# Mutating a minibinder against a Bacillales RNA polymerase sigma factor

The target is an RNA polymerase sigma factor from Bacillales.

Target sequence: MEFEYVKHMASMDTDTLDAIMEHYGSDIWNYAYFLTGQHALADDIAQEVFIKAYYGIHTFRGQSSLKTWLLTITRHTAFRHKKSFFLRRVTLLDRIQPAGHSISAETEYLDRQYTDDIWDIIMELPVKFREVLVLDLHYDMPIQQIAELLGIAAGTVKSRLYRARQKVQNKLGEHQI

Starting binder: SPFFSPFSNPESPEFKELKSDVHKGIDIEKELRAKAGLTGHLTDEELDDLFDKAKVELRKLKQ

A model of the two together, with the target as the first chain:
């Protein structure tokens, strides 16, 4: 139902594109942010993804869900930007202020801290562990779909998920003691 | 973690600006393809190159 007709389109029109942006925009932006850790880069990636989807819709024939297809484009786009990620990581660290620099209400700070503990741990993981965890937990993807999206074997996805969960559990134990 | 996606509220100025930039980027890329004589399906590298050029043109429009 949602965008079922898109797999039959030889070219996209702007009304369909606008509907796709409204429906999937947060999912695309969020995945770009999970891969890069930078709001501005996530904005750029999301924009590029929708332009690529507009021109590349003829390659989507329903071989996956439209959401999965868009996330595949998102990953390729994000990794293309990774060559400068080290330099941008240095800039990101200069812009990430410790919680002590925040001039937030105490209640907002505490709520942010609980949420950020889990996500801060996830964002500290190497990207290969981070992306499988996010695709599994946030996007609820089956292991075989994750394997296809990442271009790796299903066994590799399983081992990375196991190791990623262990890393998160260990870090949570350190924070909760 | 994406606590404030600009796509979370379709009525926000941030969402409207991103949508407008996507539309402008599409128009610019169409023009760049025509100028380069490119037809048919492009390789991933060709698409990336055209997008990079389209971003440069888009920034000029926003000045």
């Amino acid at each position: 139902m949602e965008f079922e007709y898109v797999k039959h389109m030889a070219s996209m029109d702007t009304d369909t594109l606008d509907a796709i942006m409204e429906h999937y925009g947060s999912d695309i932006w969020n995945y770009a942010y999970f891969l890069t850790g930078q709001h501005a880069l996530a904005d750029d990636i999301a924009q590029e993804v929708f332009i690529k989807a507009y021109y590349g819709i003829h390659t989507f024939r329903g071989q996956s869900s439209l959401k999965t297809w868009l996330l595949t484009i998102t990953r390729h786009t994000a990794f293309r930007h990774k060559k400068s990620f080290f330099l941008r990581r240095v800039t990101l660290l200069d812009r990430i202020q410790p919680a002590g620099h925040s001039i937030s209400a105490e209640t907002e700070y505490l709520d942010r801290q609980y949420t950020d503990d889990i996500w801060d741990i996830i964002m500290e993981l190497p990207v290969k562990f981070r992306e499988v965890l996010v695709l599994d937990l946030h996007y609820d993807m089956p292991i075989q779909q994750i394997a296809e999206l990442l271009g790796i074997a299903a066994g590799t996805v399983k081992s990375r998920l196991y190791r990623a969960r262990q890393k998160v559990q260990n870090k949570l134990g350190e924070h909760q003691i | 973690s994406p606590f404030f996606s600009p796509f979370s509220n379709p009525e926000s100025p941030e969402f409207k600006e991103l949508k407008s930039d996507v539309h402008k980027g599409i128009d610019i890329e169409k023009e760049l393809r025509a100028k380069a004589g490119l037809t048919g399906h492009l390789t991933d590298e060709e698409l990336d190159d055209l997008f990079d050029k389209a971003k440069v043109e888009l920034r000029k429009l926003k000045q």

All structures and binding outcomes here come from computation, and none is measured.

## 1. S1A

Q: The binder's N-terminal Ser1 has no consistent contact with the target. What does S1A do?

A: Predicted binding is about the same, so the starting design remains the current lead. Ala1 grazes target His138, and binder Leu18 gains contact with target Gln47. The terminus probably contributes little.

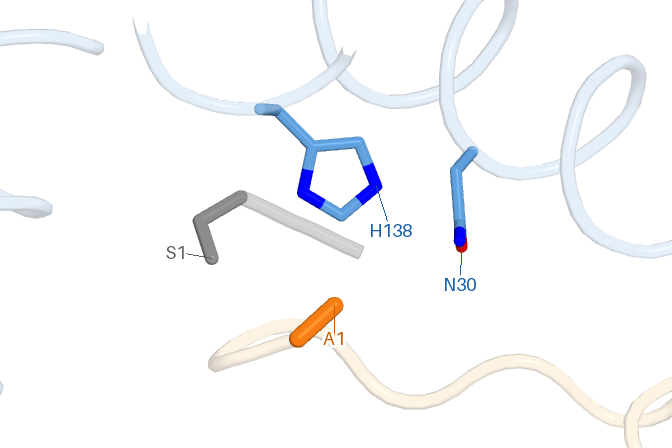
S1A near target Asn30 and His138, with the old binder overlaid on the new pose (old side chain gray, new orange, target residues blue). Each close-up shows one of several predicted models, with close polar atoms joined by dashes; some don't hold up in repeat predictions, and the text doesn't count them.

## 2. V22F

Q: Val22, in the binder's first helix, rests against target Met21, Gln47 and Phe50. How does V22F fare?

A: Predicted affinity is lower, and the mutation is dropped. No reliable bound arrangement emerges, but an aromatic ring may be too large for the space valine fills.

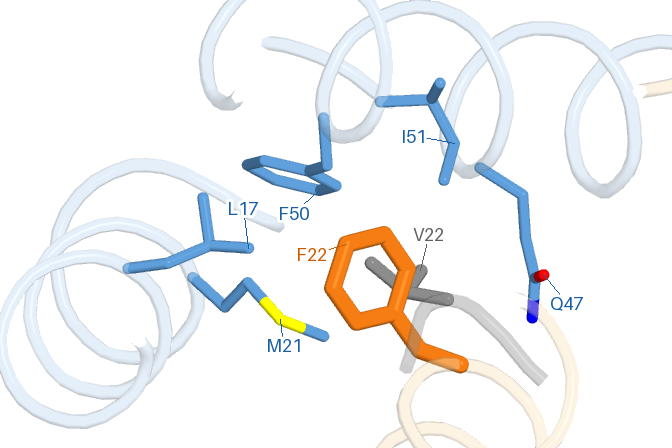
V22F among target Leu17, Met21, Gln47, Phe50 and Ile51.

## 3. D48W

Q: Asp48, in the binder's second helix, forms salt bridges with target Lys52 and Arg80 but lies near the like-charged target Glu48. What follows from D48W?

A: Predicted affinity hardly moves, and Asp48 stays. Trp48 lies against target Lys52, Thr77 and Arg80, while binder Lys55 gains a salt bridge to target Glu48. New contacts and relieved repulsion may offset the lost bridges.

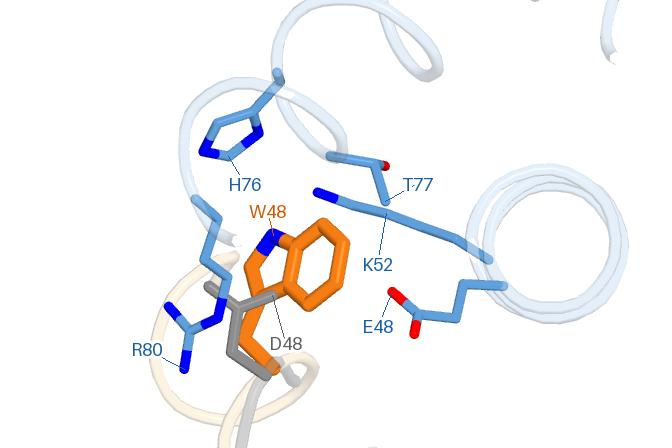
D48W with target Glu48, Lys52, Thr77 and Arg80.

## 4. H41N

Q: Binder loop residue His41 touches and hydrogen-bonds to target His58. Does H41N matter?

A: The variant is a comparable predicted binder and is not adopted. Asn41 keeps both interactions, suggesting that a polar amide can stand in for the ring.

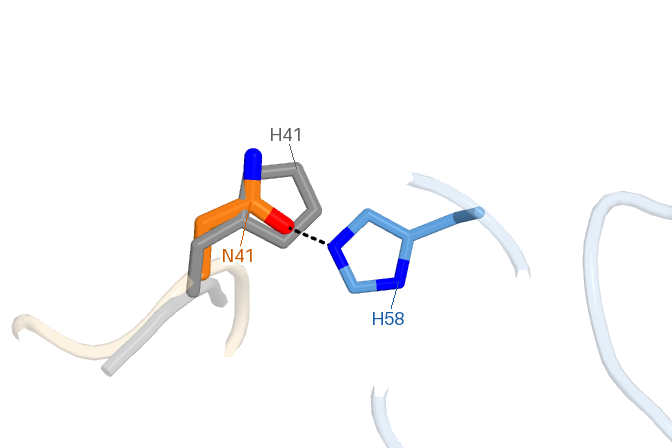
H41N beside target His58.

## 5. F7N

Q: Phe7, in the binder's N-terminal loop, contacts target Gly25, Trp29, Ala46 and Phe50. What happens with F7N?

A: The mutation is predicted to weaken binding, so Phe7 stays. The complex cannot be modelled with confidence. A small polar side chain probably suits this hydrophobic patch poorly.

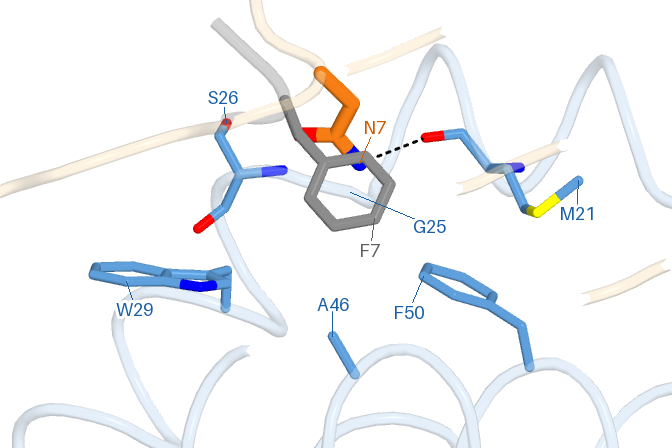
F7N with target Gly25, Trp29, Ala46 and Phe50.

## 6. S1K

Q: Binder Ser1 lacks a steady partner on the target. What does adding a positive charge with S1K do?

A: Predicted binding is essentially unchanged, and the current lead stands. Lys1 only brushes target Tyr114, again suggesting a peripheral position.

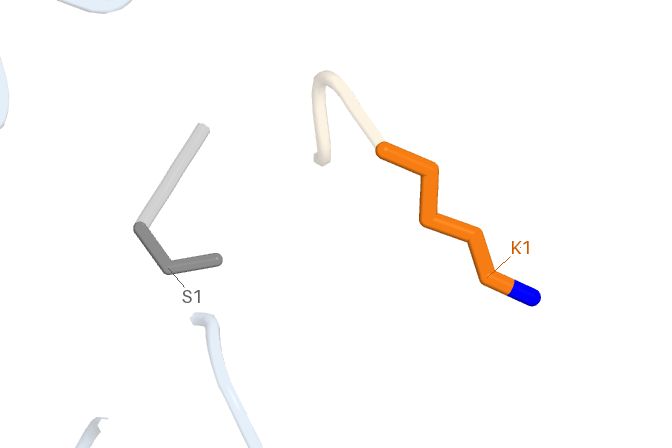
S1K, with the old binder overlaid on the new pose and no target residue near enough to draw.

## 7. L18F

Q: Leu18, in the binder's first helix, makes only marginal contact with target Asp43. How does L18F compare?

A: Predicted binding is stronger, and this variant becomes the current lead. Phe18 reaches target Met21, Ala46, Gln47 and Phe50, while binder Phe7 gives up Ala46 and Phe50. Binder Ser5 also gains a hydrogen bond to target Ser26. The ring appears to fill a largely hydrophobic space that leucine leaves open.

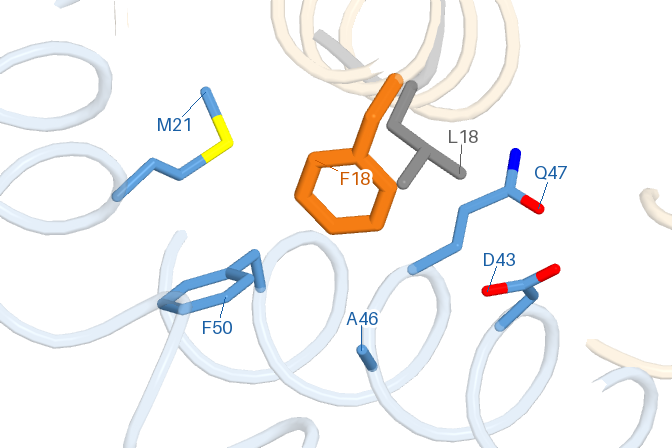
L18F among target Met21, Asp43, Ala46, Gln47 and Phe50.

## 8. R33M

Q: Arg33, in the binder's first helix, leans on target Tyr55. What is the effect of R33M?

A: There is no clear predicted gain or loss, so Arg33 stays. Met33 also touches Tyr55, suggesting that this contact needs no charge.

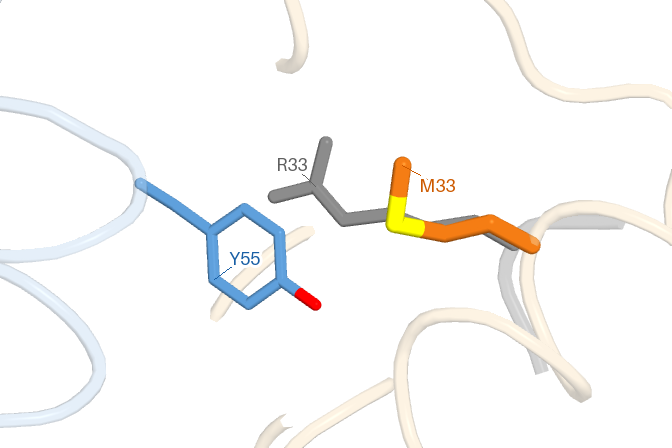
R33M beside target Tyr55.

## 9. F3I

Q: In the current lead, loop residue Phe3 touches target Tyr33, Phe34 and Trp119. What does F3I do?

A: Predicted affinity is similar, and the mutation is set aside. Ile3 retains only Phe34, so the other aromatic contacts seem to add little.

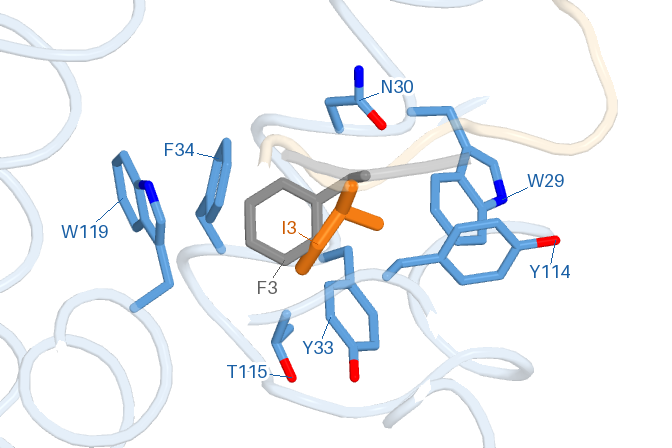
F3I with target Tyr33, Phe34 and Trp119.

## 10. V22M

Q: Binder Val22 meets target Met21, Gln47 and Phe50. How does V22M, with its longer, flexible side chain, fare?

A: The variant is a far poorer predicted binder and is rejected. Its placement on the target is uncertain. Together with V22F, this suggests a tight site that resists larger side chains, even flexible ones.

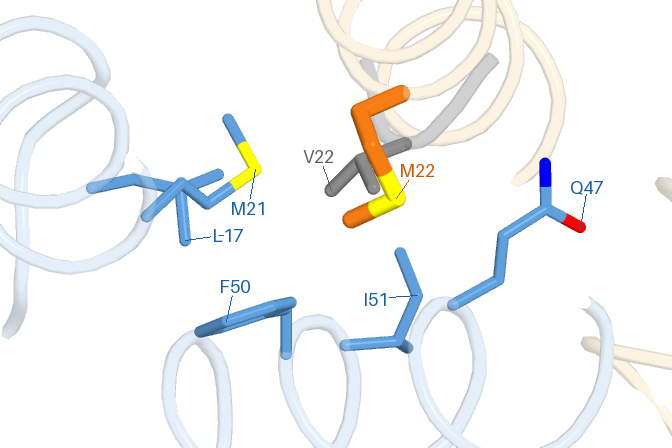
V22M among target Leu17, Met21, Gln47, Phe50 and Ile51.

## 11. F3L

Q: F3L replaces the binder ring that contacts target Tyr33, Phe34 and Trp119. What is the result?

A: Predicted binding holds roughly level, and Phe3 stays. Leu3 keeps only Phe34, and binder Phe7 gains a backbone hydrogen bond with target Ser26. As with F3I, the ring seems dispensable.

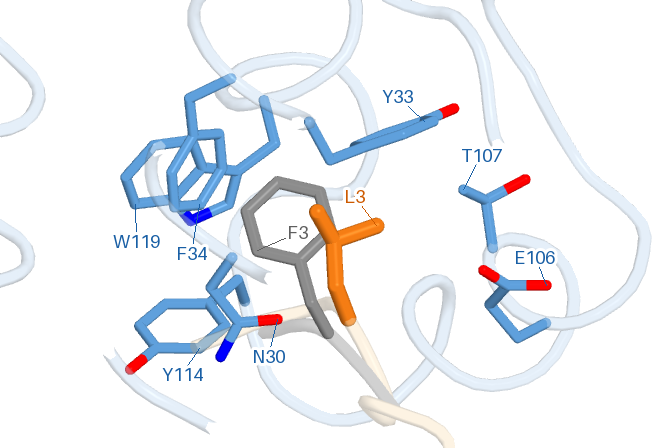
F3L with target Tyr33, Phe34 and Trp119.

## 12. I26V

Q: Ile26, in the binder's first helix, sits against target Ile51, Tyr54 and Tyr55, with a backbone hydrogen bond to Tyr55. What does I26V change?

A: Predicted affinity is much the same, so Ile26 is retained. Val26 preserves all these interactions, which may explain why the missing carbon matters little.

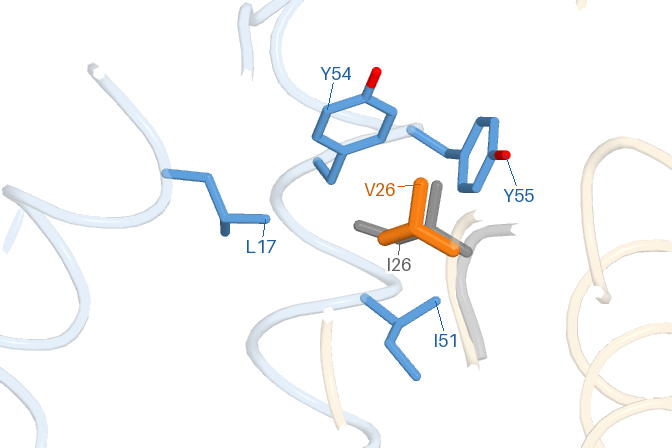
I26V with target Ile51, Tyr54 and Tyr55.

## 13. E29I

Q: Glu29, in the binder's first helix, lies against target Tyr55. What comes of E29I?

A: The predicted gain is large, and E29I joins L18F in the current lead. Ile29 still touches Tyr55, which gains binder Leu42 as a partner and loses binder Arg33. Binder Lys30 now contacts and hydrogen-bonds to target Tyr54. A compact hydrophobic group probably suits the tyrosine ring better than a carboxylate, which is costly to shield from water, and may help its neighbours settle.

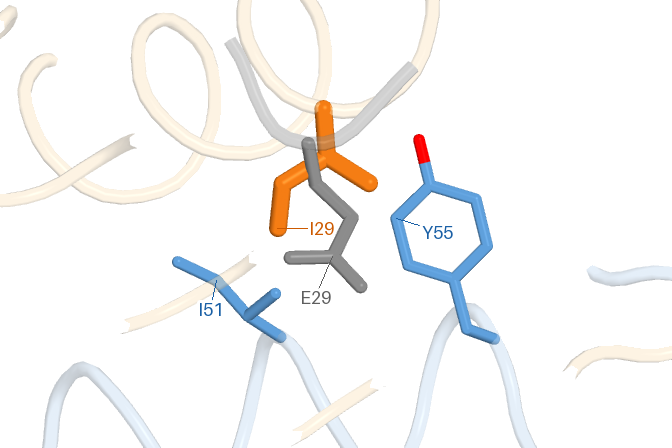
E29I beside target Ile51 and Tyr55.

## 14. I29Y

Q: Binder Ile29 now contacts target Tyr55. How does an aromatic replacement, I29Y, compare?

A: Predicted binding is much weaker, so Ile29 stays. Tyr29 touches target Ile51 as well as Tyr55, but binder Lys30 loses its interactions with target Tyr54, and binder Leu42 leaves Tyr55. The bulky ring may disrupt the surrounding fit despite adding a contact of its own.

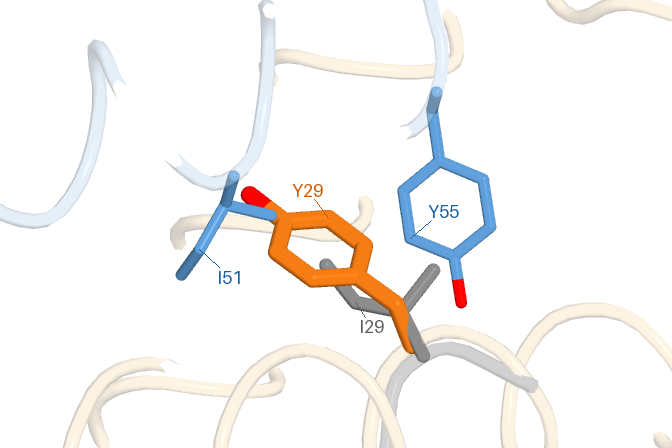
I29Y beside target Ile51 and Tyr55.

## 15. H23N

Q: His23, in the binder's first helix, touches target Thr14 and hydrogen-bonds to target Asp18. What does H23N do?

A: It brings a predicted loss and is discarded. Asn23 keeps the hydrogen bond but loses Thr14, so the ring's bulk may matter. Farther away, binder Asp52 loses its salt bridge to target Arg80 and binder Lys55 its hydrogen bond to target Gln47, which could also contribute.

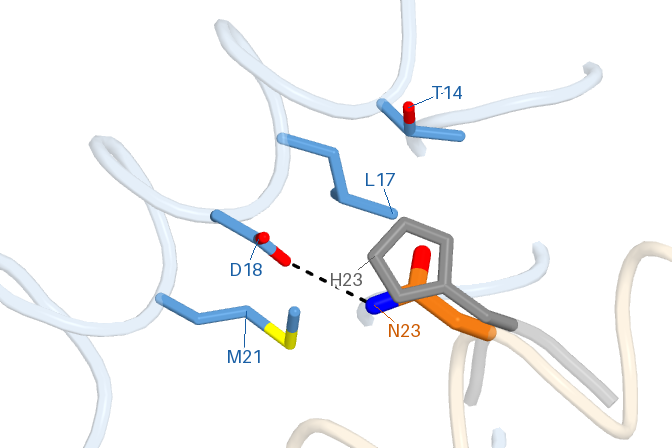
H23N with target Thr14, Leu17, Asp18 and Met21.

## 16. F51I

Q: Phe51, in the binder's second helix, rests on target Glu48 and Ile51. How does F51I fare?

A: Predicted affinity is higher, making this variant the current lead. The new isoleucine keeps both contacts and adds target Lys52. Binder Val22 gains contact with target Phe50, and binder Lys55 settles against target Asp44 and Glu48 while losing its hydrogen bond to target Gln47. Binder Asp48 is no longer close to the like-charged Glu48. The smaller side chain may let the helices seat more comfortably.

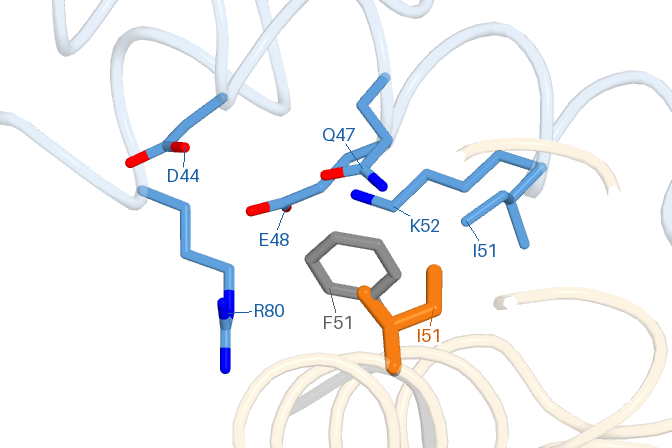
F51I with target Asp44, Glu48, Ile51 and Lys52.

## What the predictions favor

The best design overall carries L18F, E29I and F51I. It is a far better predicted binder than the start, with a confidently modelled interface.

Final sequence: SPFFSPFSNPESPEFKEFKSDVHKGIDIIKELRAKAGLTGHLTDEELDDLIDKAKVELRKLKQ

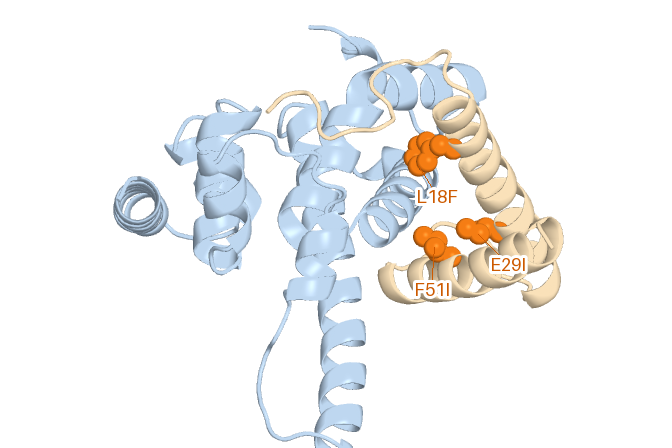
The final complex, with the target pale blue, the binder pale orange and the side chains changed by L18F, E29I and F51I as orange spheres.

The predictions favor a hydrophobic face on the binder's first helix, sized position by position. That means an aromatic ring at 18 and a small valine at 22 against target Met21 and Phe50, then isoleucine or valine at 26 and isoleucine at 29 against target Tyr55.

Around that face, they favor binder Phe7 on target Trp29, and binder His23 spanning target Thr14 and Asp18. The second helix does better with isoleucine than phenylalanine at 51. Its modelled salt bridges link binder Asp48 to target Lys52 and Arg80, binder Asp52 to target Arg80, and binder Lys55 to target Asp44 and Glu48.

Binder positions 1, 3, 33, 41 and 48 tolerate the mutations tried without a clear predicted gain. The predictions disfavor larger side chains at 22, asparagine at 7 or 23, and glutamate or tyrosine at 29.